Target, a bacterial virulence protein: MIKSIDHIVLTAQNIEQTITFYCDVLEMQLETFAPPDGSPARQALKFGNQKINLHDAKAPYVPHAKNPTSGAIDICFLSDLSIQEWIKRFGSHNIPIENGPVQKTGATGPLMSIYVRDPDGSLIEISNQI

Starting antibody Fv, with heavy (HC) and light (LC) chains each numbered sequentially: VH: QVQLQESGPGLVKPSETLSLTCTVSGFSVSKYQWHWVRQAPGKGLEWLGVIDAFRDTNYNTPFTSRLTISVDTSKNQFSLKLSSVTAADTAVYYCARLNGLNGEHWGQGTLVTVSS VL: EIVLTQSPDFQSVTPKEKVTITCRASQSVGSNLHWYQQKPDQSPKLLIKHGVLLASGIPSRFSGSGSGTDFTLTINSLEAEDAATYYCQQRTYDFSTFGQGTKLEIK

Modelled complex:
């Protein structure tokens, strides 16, 4: 039985800019793993009990999605930080709110959501459960 | 290109208020977080505080009763006031934009001496 | 309050040597630890972000490692221009602290 999503993969055009957005703005944690065989270090973004593994669009790790394309993720994150606080944080990083606040239907009930773009144009929804 | 420049008196008498201004070029002062950091002669860097795009501030604990950071959007500036200064407040004061997708920027720093 | 303690406070080094500087946080900062270089009479310059990311324009001889409470800045094959004071910094959205600094001098 499937219980939850453990992780997803995000393909980034510029790994440094992607990490800056997700770690500085969304306050996720960077995890770096150096493989014992000397291959390049791998990086992930950790939050809660989940993570996002990062692939460089120029050299995605094998195996990868059929079309490992930057800007291709559309994802909603839940947060206990209020939407008004998120609007403040995005403004302090000069990140436009593309849409919202707007009510949406979430997996477990209604959400109040705002939408921004990550550095590659992936659509990021930040939501409070209501 | 973003540039930051500190200005203000280089000499302040004890018990008075130290007042500095950071002039921002290339970006709007109303869109980012802006920091003050100081460095006493021969000592390390000390973070003083921050003001965000919505004028909310947070100050390092030793300074909460003496420090005010504010913004003047008409002049594209942000400012520091530190009240009741002593010789211990003698330092080089830096303004900075830290973190962010648009890079880090520091002013050149200005020395403020607290002396009779 | 998060206290950052660097080691050593001072080191005199020969060009071409490998140099290691450590930063220990009094509690976990996750990956929110950054490294700065400051030369005399200059503003601090960002070297490493989030413990491991080389900042734009920084030579590849600089590297960082660690997470949580223990972080390391490494200079592989030191050059004369690397004589400076090095600081670690932690920060959140609205708060920051710096380590006390590590001064490197060239013999």
């Amino acid at each position: 039985m499937i219980k939850s999503i453990d992780h997803i993969v995000l393909t980034a055009q510029n790994i440094e800019q992607t990490i800056t957005f997700y770690c500085d703005v969304l306050e996720m944690q960077l995890e770096t793993f150096a493989p014992p065989d000397g291959s390049p270090a791998r990086q992930a973004l950790k939050f809660g009990n989940q993570k996002i593994n990062l692939h460089d669009a120029k050299a995605p790790y094998v195996p990868h999605a059929k079309n490992p394309t930057s800007g291709a993720i559309d994802i909603c994150f839940l947060s206990d930080l209020s939407i008004q606080e998120w609007i403040k944080r995005f403004g302090s990083h000069n990140i436009p709110i593309e849409n919202g606040p707007v009510q949406k239907t979430g997996a477990t009930g209604p959400l109040m959501s705002i939408y921004v773009r990550d550095p590659d144009g992936s659509l990021i929804e930040i939501s409070n459960q209501i | 290109q973003v540039q930051l420049q500190e200005s203000g008196p280089g000499l302040v008498k004890p018990s008075e208020t130290l007042s500095l201004t950071c002039t921002v070029s290339g970006f709007s002062v109303s869109k980012y977080q802006w920091h003050w950091v100081r460095q006493a002669p021969g000592k390390g860097l000390e973070w003083l505080g921050v003001i965000d795009a919505f004028r909310d501030t947070n100050y390092n604990t030793p300074f909460t009763s003496r420090l005010t950071i504010s913004v003047d959007t008409s002049k594209n500036q942000f400012s520091l006031k530190l009240s009741s200064v002593t010789a211990a407040d003698t330092a080089v004061y830096y303004c900075a934009r830290l973190n962010g997708l648009n890079g880090e920027h520091w002013g050149q720093g200005t020395l403020v001496t607290v002396s009779s | 309050e998060i206290v950052l303690t660097q080691s050593p406070d001072f080191q005199s080094v020969t060009p071409k040597e490998k140099v290691t500087i450590t930063c220990r946080a009094s509690q976990s900062v996750g990956s929110n630890l950054h490294w700065y270089q400051q030369k005399p009479d200059q503003s601090p310059k960002l070297l490493i972000k989030h413990g491991v990311l080389l900042a734009s324009g920084i030579p590849s001889r600089f590297s960082g490692s660690g997470s949580g409470t223990d972080f390391t800045l490494t200079i592989n094959s030191l050059e004369a221009e690397d004589a400076a004071t090095y600081y670690c910094q932690q920060r959140t959205y609205d708060f920051s602290t710096f380590g006390q600094g590590t001064k490197l001098e060239i013999k």

All structures and binding outcomes reported here came from computation rather than experiment.

## Mutant 1

The binder bearing HC Tyr32 to Leu, HC Phe54 to Tyr and HC Leu101 to Val was predicted to fall far short of the starting design, which remained the current lead. HC Tyr32 had hydrogen-bonded to target Asn94, HC Phe54 had rested against target Ile87 and Lys88, and HC Leu101 had covered target Thr20, Phe21 and Ile95. Valine may have been too short for that largely hydrophobic patch, but the mutant gave no reliable pose.

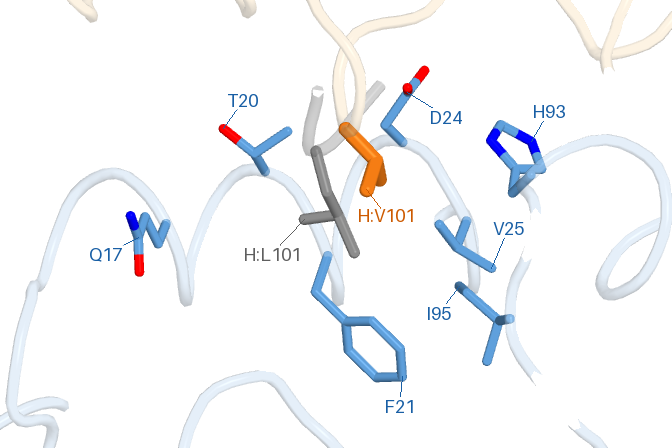
HC Leu101 to Val, with the old side chain in gray, the new one in orange and target residues, including Thr20, Phe21 and Ile95, in blue. Throughout, dashed lines are the polar contacts of just the one model drawn; the text follows the consensus of the predictions, so the two can differ.

## Mutant 2

LC Asn32 was changed to Lys; predicted binding was preserved. The asparagine in CDR-L1 had only grazed target Gln29, whereas the longer lysine donated hydrogen bonds to the backbone of target Cys23 and Met28. The cost of desolvating its charge may have offset those bonds, and the substitution was not retained.

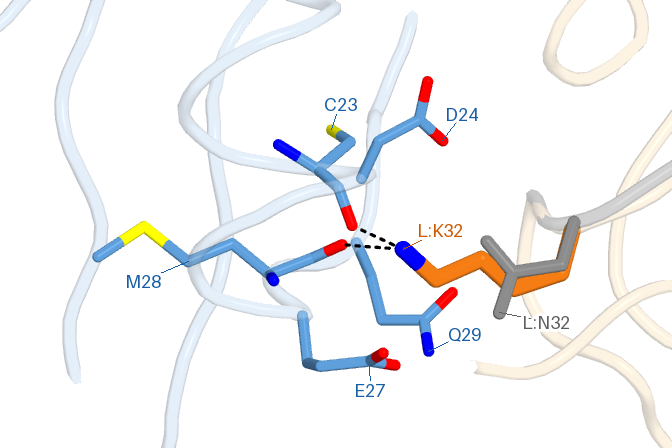
LC Asn32 to Lys, with target Cys23, Met28 and Gln29.

## Mutant 3

With HC Tyr32 to Gly and LC Ser31 to Leu, the binder was predicted to grip the target far worse than the current lead. Glycine removed the side chain beside target Asn94. Leucine replaced a small polar residue that had hydrogen-bonded to target Gln29 and the Leu30 backbone. Either loss could have mattered, but the new contacts could not be established.

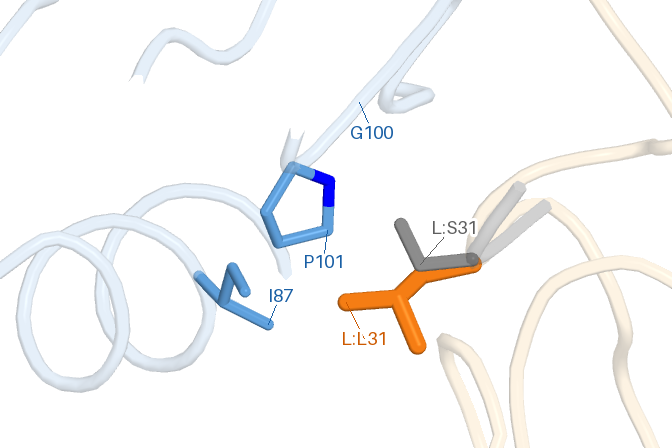
LC Ser31 to Leu, with the old binder overlaid on the new pose and target Ile87, Gly100 and Pro101 drawn.

## Mutant 4

HC Ala53 to Leu, LC His50 to Ile and LC Tyr93 to Trp made modelled binding far worse. HC Ala53 and LC Tyr93 had both packed against and hydrogen-bonded to target Ser92, while LC His50 had bonded to target Asp24. Isoleucine could not supply that side-chain bond, and the larger residues may have crowded the helix around target Ser92, although the pose was too uncertain to confirm this.

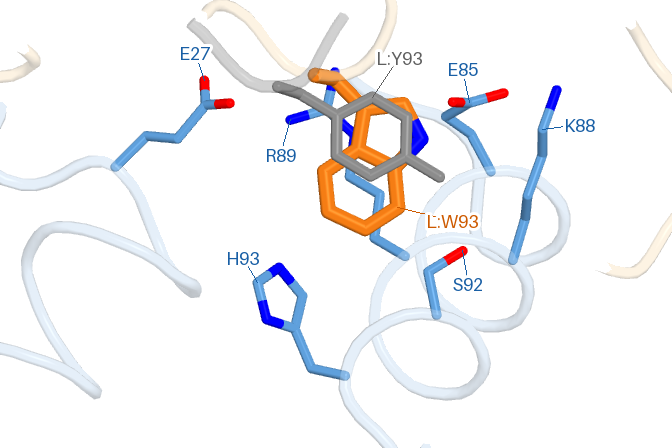
LC Tyr93 to Trp, with target Glu27, Arg89 and Ser92.

## Mutant 5

When HC Tyr32 to Gln, HC Ala53 to Tyr and LC His50 to Tyr were introduced, the current lead remained by far the better predicted binder. The original residues had engaged target Asn94, Ser92 and Asp24, respectively. Both new tyrosines demanded more room, so crowding was plausible, but no dependable complex emerged to show which substitution was responsible.

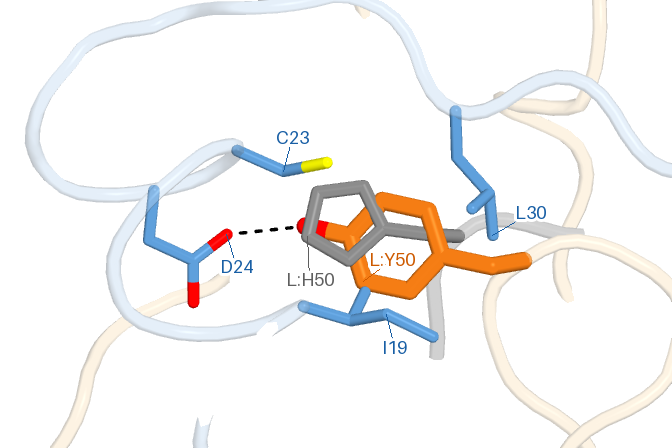
LC His50 to Tyr, with target Cys23, Asp24 and Leu30.

## Mutant 6

Together, HC Ala53 to Val and LC Asn32 to Lys pushed predicted binding upward, and both entered the current lead. In CDR-H2, valine exchanged alanine's contacts with target Ser92 for packing against target Lys88 and Gly91, although HC Phe54 lost contact with target Ile87. The lysine again bonded to the backbone of target Cys23 and Met28. Because it had been neutral alone, the gain probably came from valine's compact hydrophobic bulk, by itself or in combination with the lysine.

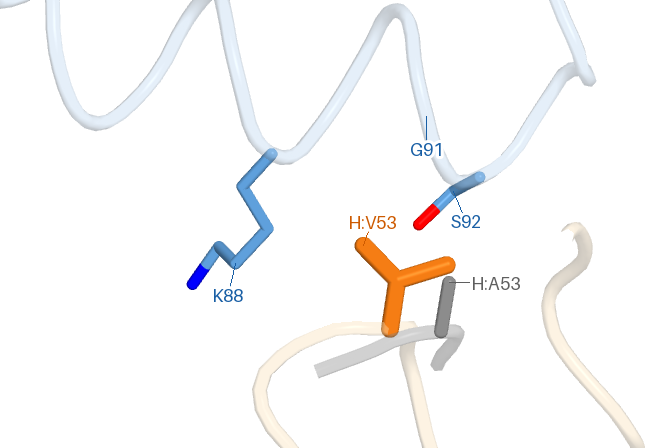
HC Ala53 to Val, with target Lys88, Gly91 and Ser92.

## Mutant 7

The binder bearing HC Lys31 to Asn, HC Val53 to Ala and HC Gly103 to Arg greatly underperformed the current lead in the predictions. HC Lys31 had packed against target Asn94 and shared a backbone hydrogen bond with it, whereas asparagine only brushed it. Alanine gave up valine's packing against target Lys88 and Gly91, and the arginine, like the glycine before it, found no consistent partner. A looser hold around the end of this target helix probably contributed.

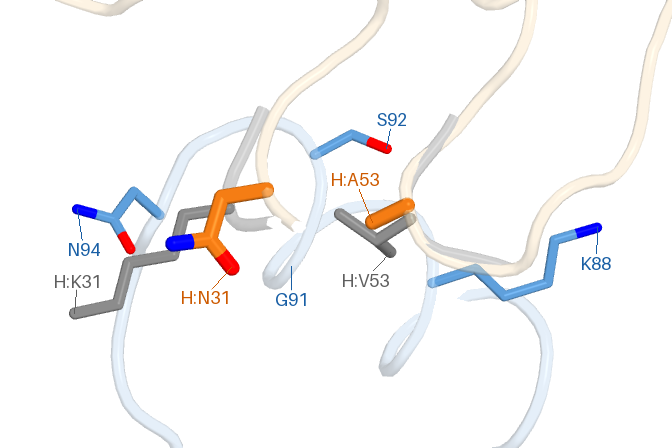
HC Val53 to Ala and HC Lys31 to Asn, with target Lys88, Gly91, Ser92 and Asn94.

## Mutant 8

LC Val52 to Thr, LC Ala55 to Val and LC Tyr93 to Phe were combined; predicted binding was enhanced, and all three were carried forward. Threonine, similar in shape to valine but bearing a hydroxyl, turned a marginal contact with target Thr32 into packing and a hydrogen bond. Phenylalanine lost tyrosine's bond to target Ser92 but still lay against target Lys88, Arg89 and Ser92, adding packing with target His93 and a backbone bond to target Glu27. LC position 55 merely skimmed target Glu16 before and after. The individual contributions were not separated.

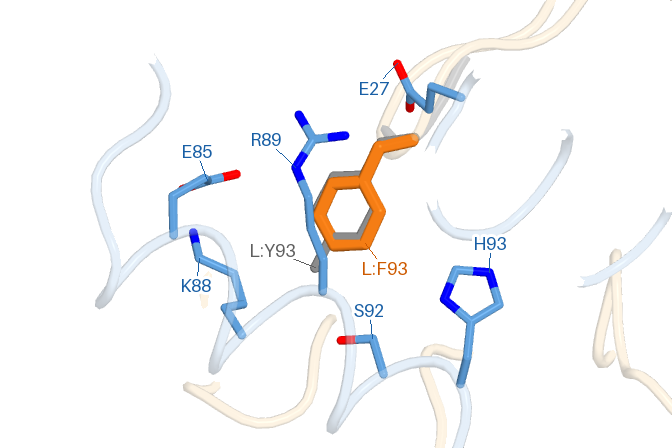
LC Tyr93 to Phe, with target Glu27, Lys88, Arg89, Ser92 and His93.

## Mutant 9

With HC Asn99 to Ile and LC Leu53 to Thr, the binder was expected to hold the target far less well than the current lead. HC Asn99 had scarcely reached target His93, while LC Leu53 had packed against target Glu16 and Ile19. The shorter, polar threonine may have forfeited that packing, or branched isoleucine may have strained CDR-H3; the mutant could not be placed with confidence.

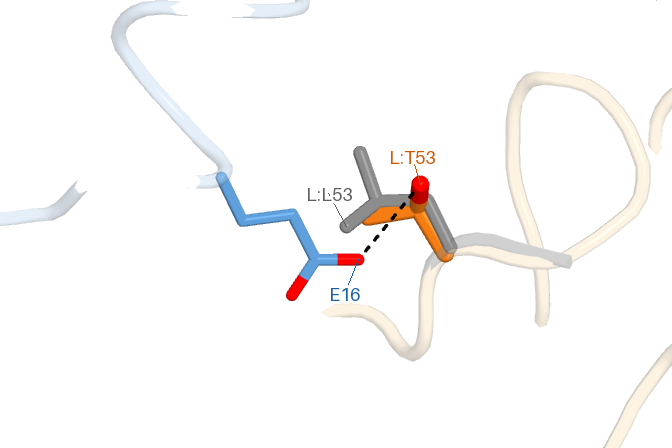
LC Leu53 to Thr, with the old binder overlaid on the new pose and target Glu16 drawn.

## Mutant 10

HC Asp56 to Glu and LC Ser31 to Leu made computed binding much poorer and left the pose unresolved. HC Asp56 had formed a salt bridge with target Lys88, and glutamate kept the charge but lengthened its reach. As in mutant 3, leucine removed the serine hydroxyl beside target Gln29 and Leu30, making it a recurring suspect, though it was not tested alone.

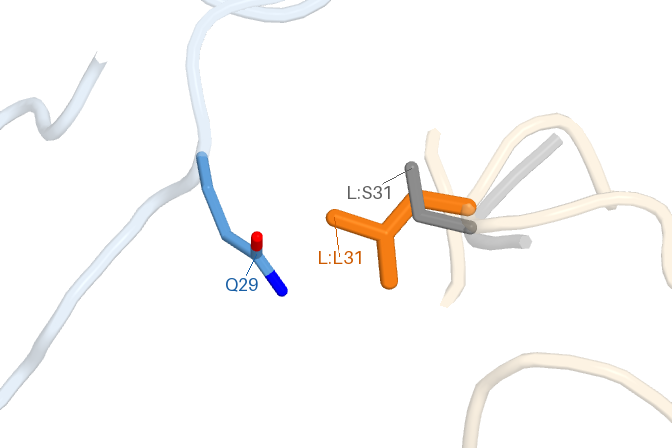
LC Ser31 to Leu, with the old binder overlaid on the new pose and target Gln29 drawn.

## Mutant 11

When LC Leu54 to Gln was introduced, the current lead was matched as a predicted binder. Both residues made only glancing contact with target Glu16, suggesting that side-chain polarity mattered little at this peripheral CDR-L2 position. Leucine was kept.

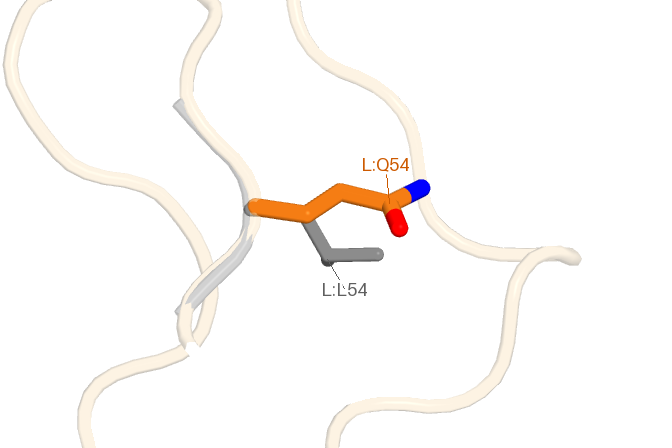
LC Leu54 to Gln, with no target residue near enough to be drawn.

## Mutant 12

HC Asn99 to Gly raised predicted binding and was adopted into the current lead. The residue itself only traded a faint contact with target His93 for one with target Asp24. Elsewhere, however, the HC Gly100 backbone gained a hydrogen bond to target Asp24, HC Leu101 reached target Gln17, and LC Lys32 bonded to the backbone of target Glu27. Glycine's flexibility probably let CDR-H3 settle against the target helix, outweighing a lost salt bridge between LC Lys49 and target Asp24.

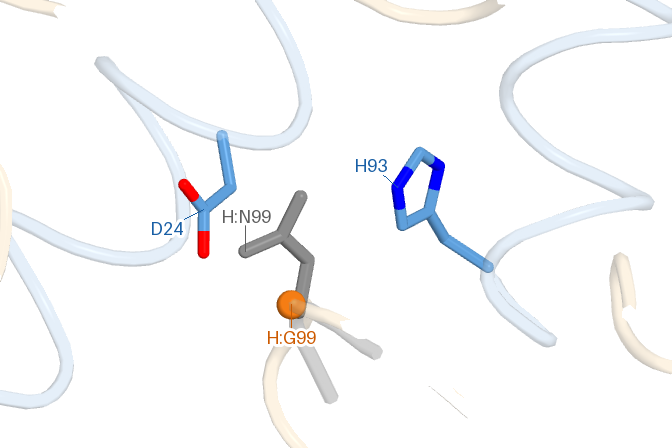
HC Asn99 to Gly, with target Asp24 and His93.

## Mutant 13

The binder bearing HC Asp56 to Asn, LC Ser31 to Asp and LC Val55 to Ile was predicted to perform far below the current lead. Asparagine removed the charge that had paired with target Lys88, and aspartate put a charge where serine had fitted against target Gln29 and Leu30. LC Val55 had hardly met target Glu16. The charge changes seemed the likelier causes, but no trustworthy pose was available to check.

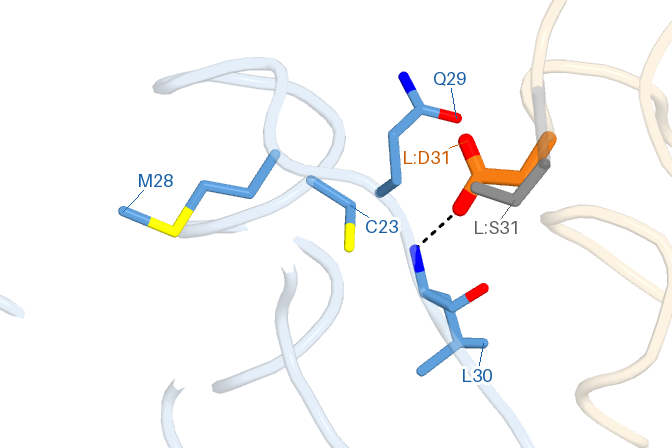
LC Ser31 to Asp, with target Cys23, Met28, Gln29 and Leu30.

## Mutant 14

LC Ser31 to Ile was paired with LC Lys32 to His; predicted binding was sharply diminished. The original pair had anchored CDR-L1 through hydrogen bonds to target Gln29 and the backbone of target Cys23, Glu27, Met28 and Leu30. Isoleucine lacked serine's hydroxyl and histidine lacked lysine's reach, so this network was probably disrupted, although the mutant's placement remained uncertain.

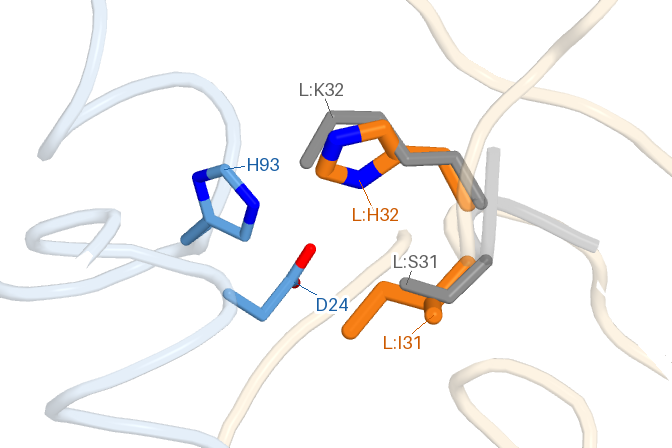
LC Lys32 to His and LC Ser31 to Ile, with the old binder overlaid on the new pose and target Asp24 and His93 drawn.

## Mutant 15

With LC Thr52 to Gln and LC Phe93 to Lys, the modelled grip on the target was far weaker than that of the current lead. Glutamine kept the hydrogen bond to target Thr32 and also packed against target Leu30. Lysine lost the ring's packing and only grazed target Glu27 and Arg89, while HC Lys31 lost its backbone bond to target Asn94. The lysine was therefore the likelier cause, perhaps because its positive charge was unfavorable near target Lys88 and Arg89.

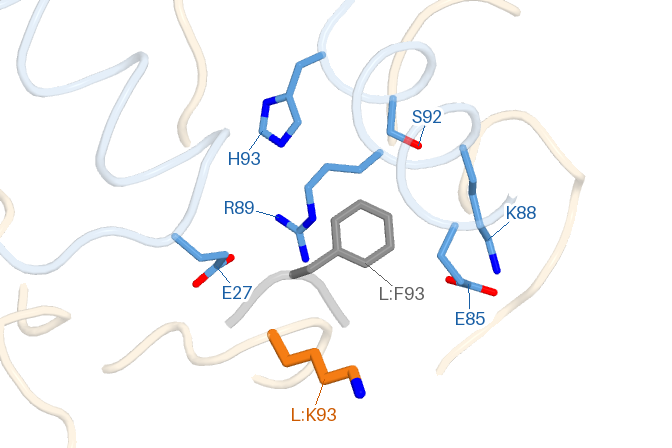
LC Phe93 to Lys, with target Glu27, Lys88, Arg89, Ser92 and His93.

## Final design and target preferences

The best design was mutant 12, which was predicted to bind far better than the starting design, with a confidently modelled interface. It carried HC Ala53 to Val, HC Asn99 to Gly, LC Asn32 to Lys, LC Val52 to Thr, LC Ala55 to Val and LC Tyr93 to Phe.

Final sequence: VH: QVQLQESGPGLVKPSETLSLTCTVSGFSVSKYQWHWVRQAPGKGLEWLGVIDVFRDTNYNTPFTSRLTISVDTSKNQFSLKLSSVTAADTAVYYCARLGGLNGEHWGQGTLVTVSS VL: EIVLTQSPDFQSVTPKEKVTITCRASQSVGSKLHWYQQKPDQSPKLLIKHGTLLVSGIPSRFSGSGSGTDFTLTINSLEAEDAATYYCQQRTFDFSTFGQGTKLEIK

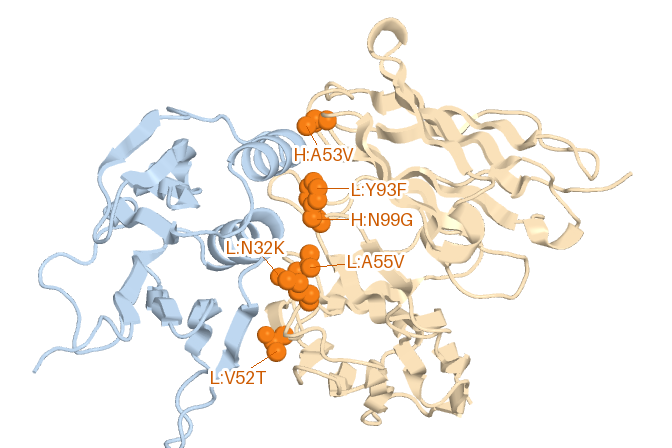
The final complex, with the target in pale blue, the binder in pale orange and side chains that differ from the start as orange spheres.

Along target Lys88 to Asn94, the predictions favored a compact hydrophobic residue at HC 53 and aromatic rings at HC 32, HC 54 and LC 93. Aspartates at HC 52 and HC 56 paired with target Lys88, and HC Lys31 lay against target Asn94.

Along target Glu16 to Thr32, they favored hydrogen bonding from small hydroxyl residues at LC 31 and LC 52, lysines at LC 32 and LC 49, and histidine at LC 50. Leucines at HC 101 and LC 53 supplied packing, and glycine at HC 99 appeared to help CDR-H3 fit.

The predictions disfavored designs with bulk or charge at LC 31, lysine at LC 93, large residues at HC 53, no ring at HC 32, or shorter replacements for the packing leucines. These cautions remained tentative, because each came from mutants carrying more than one substitution.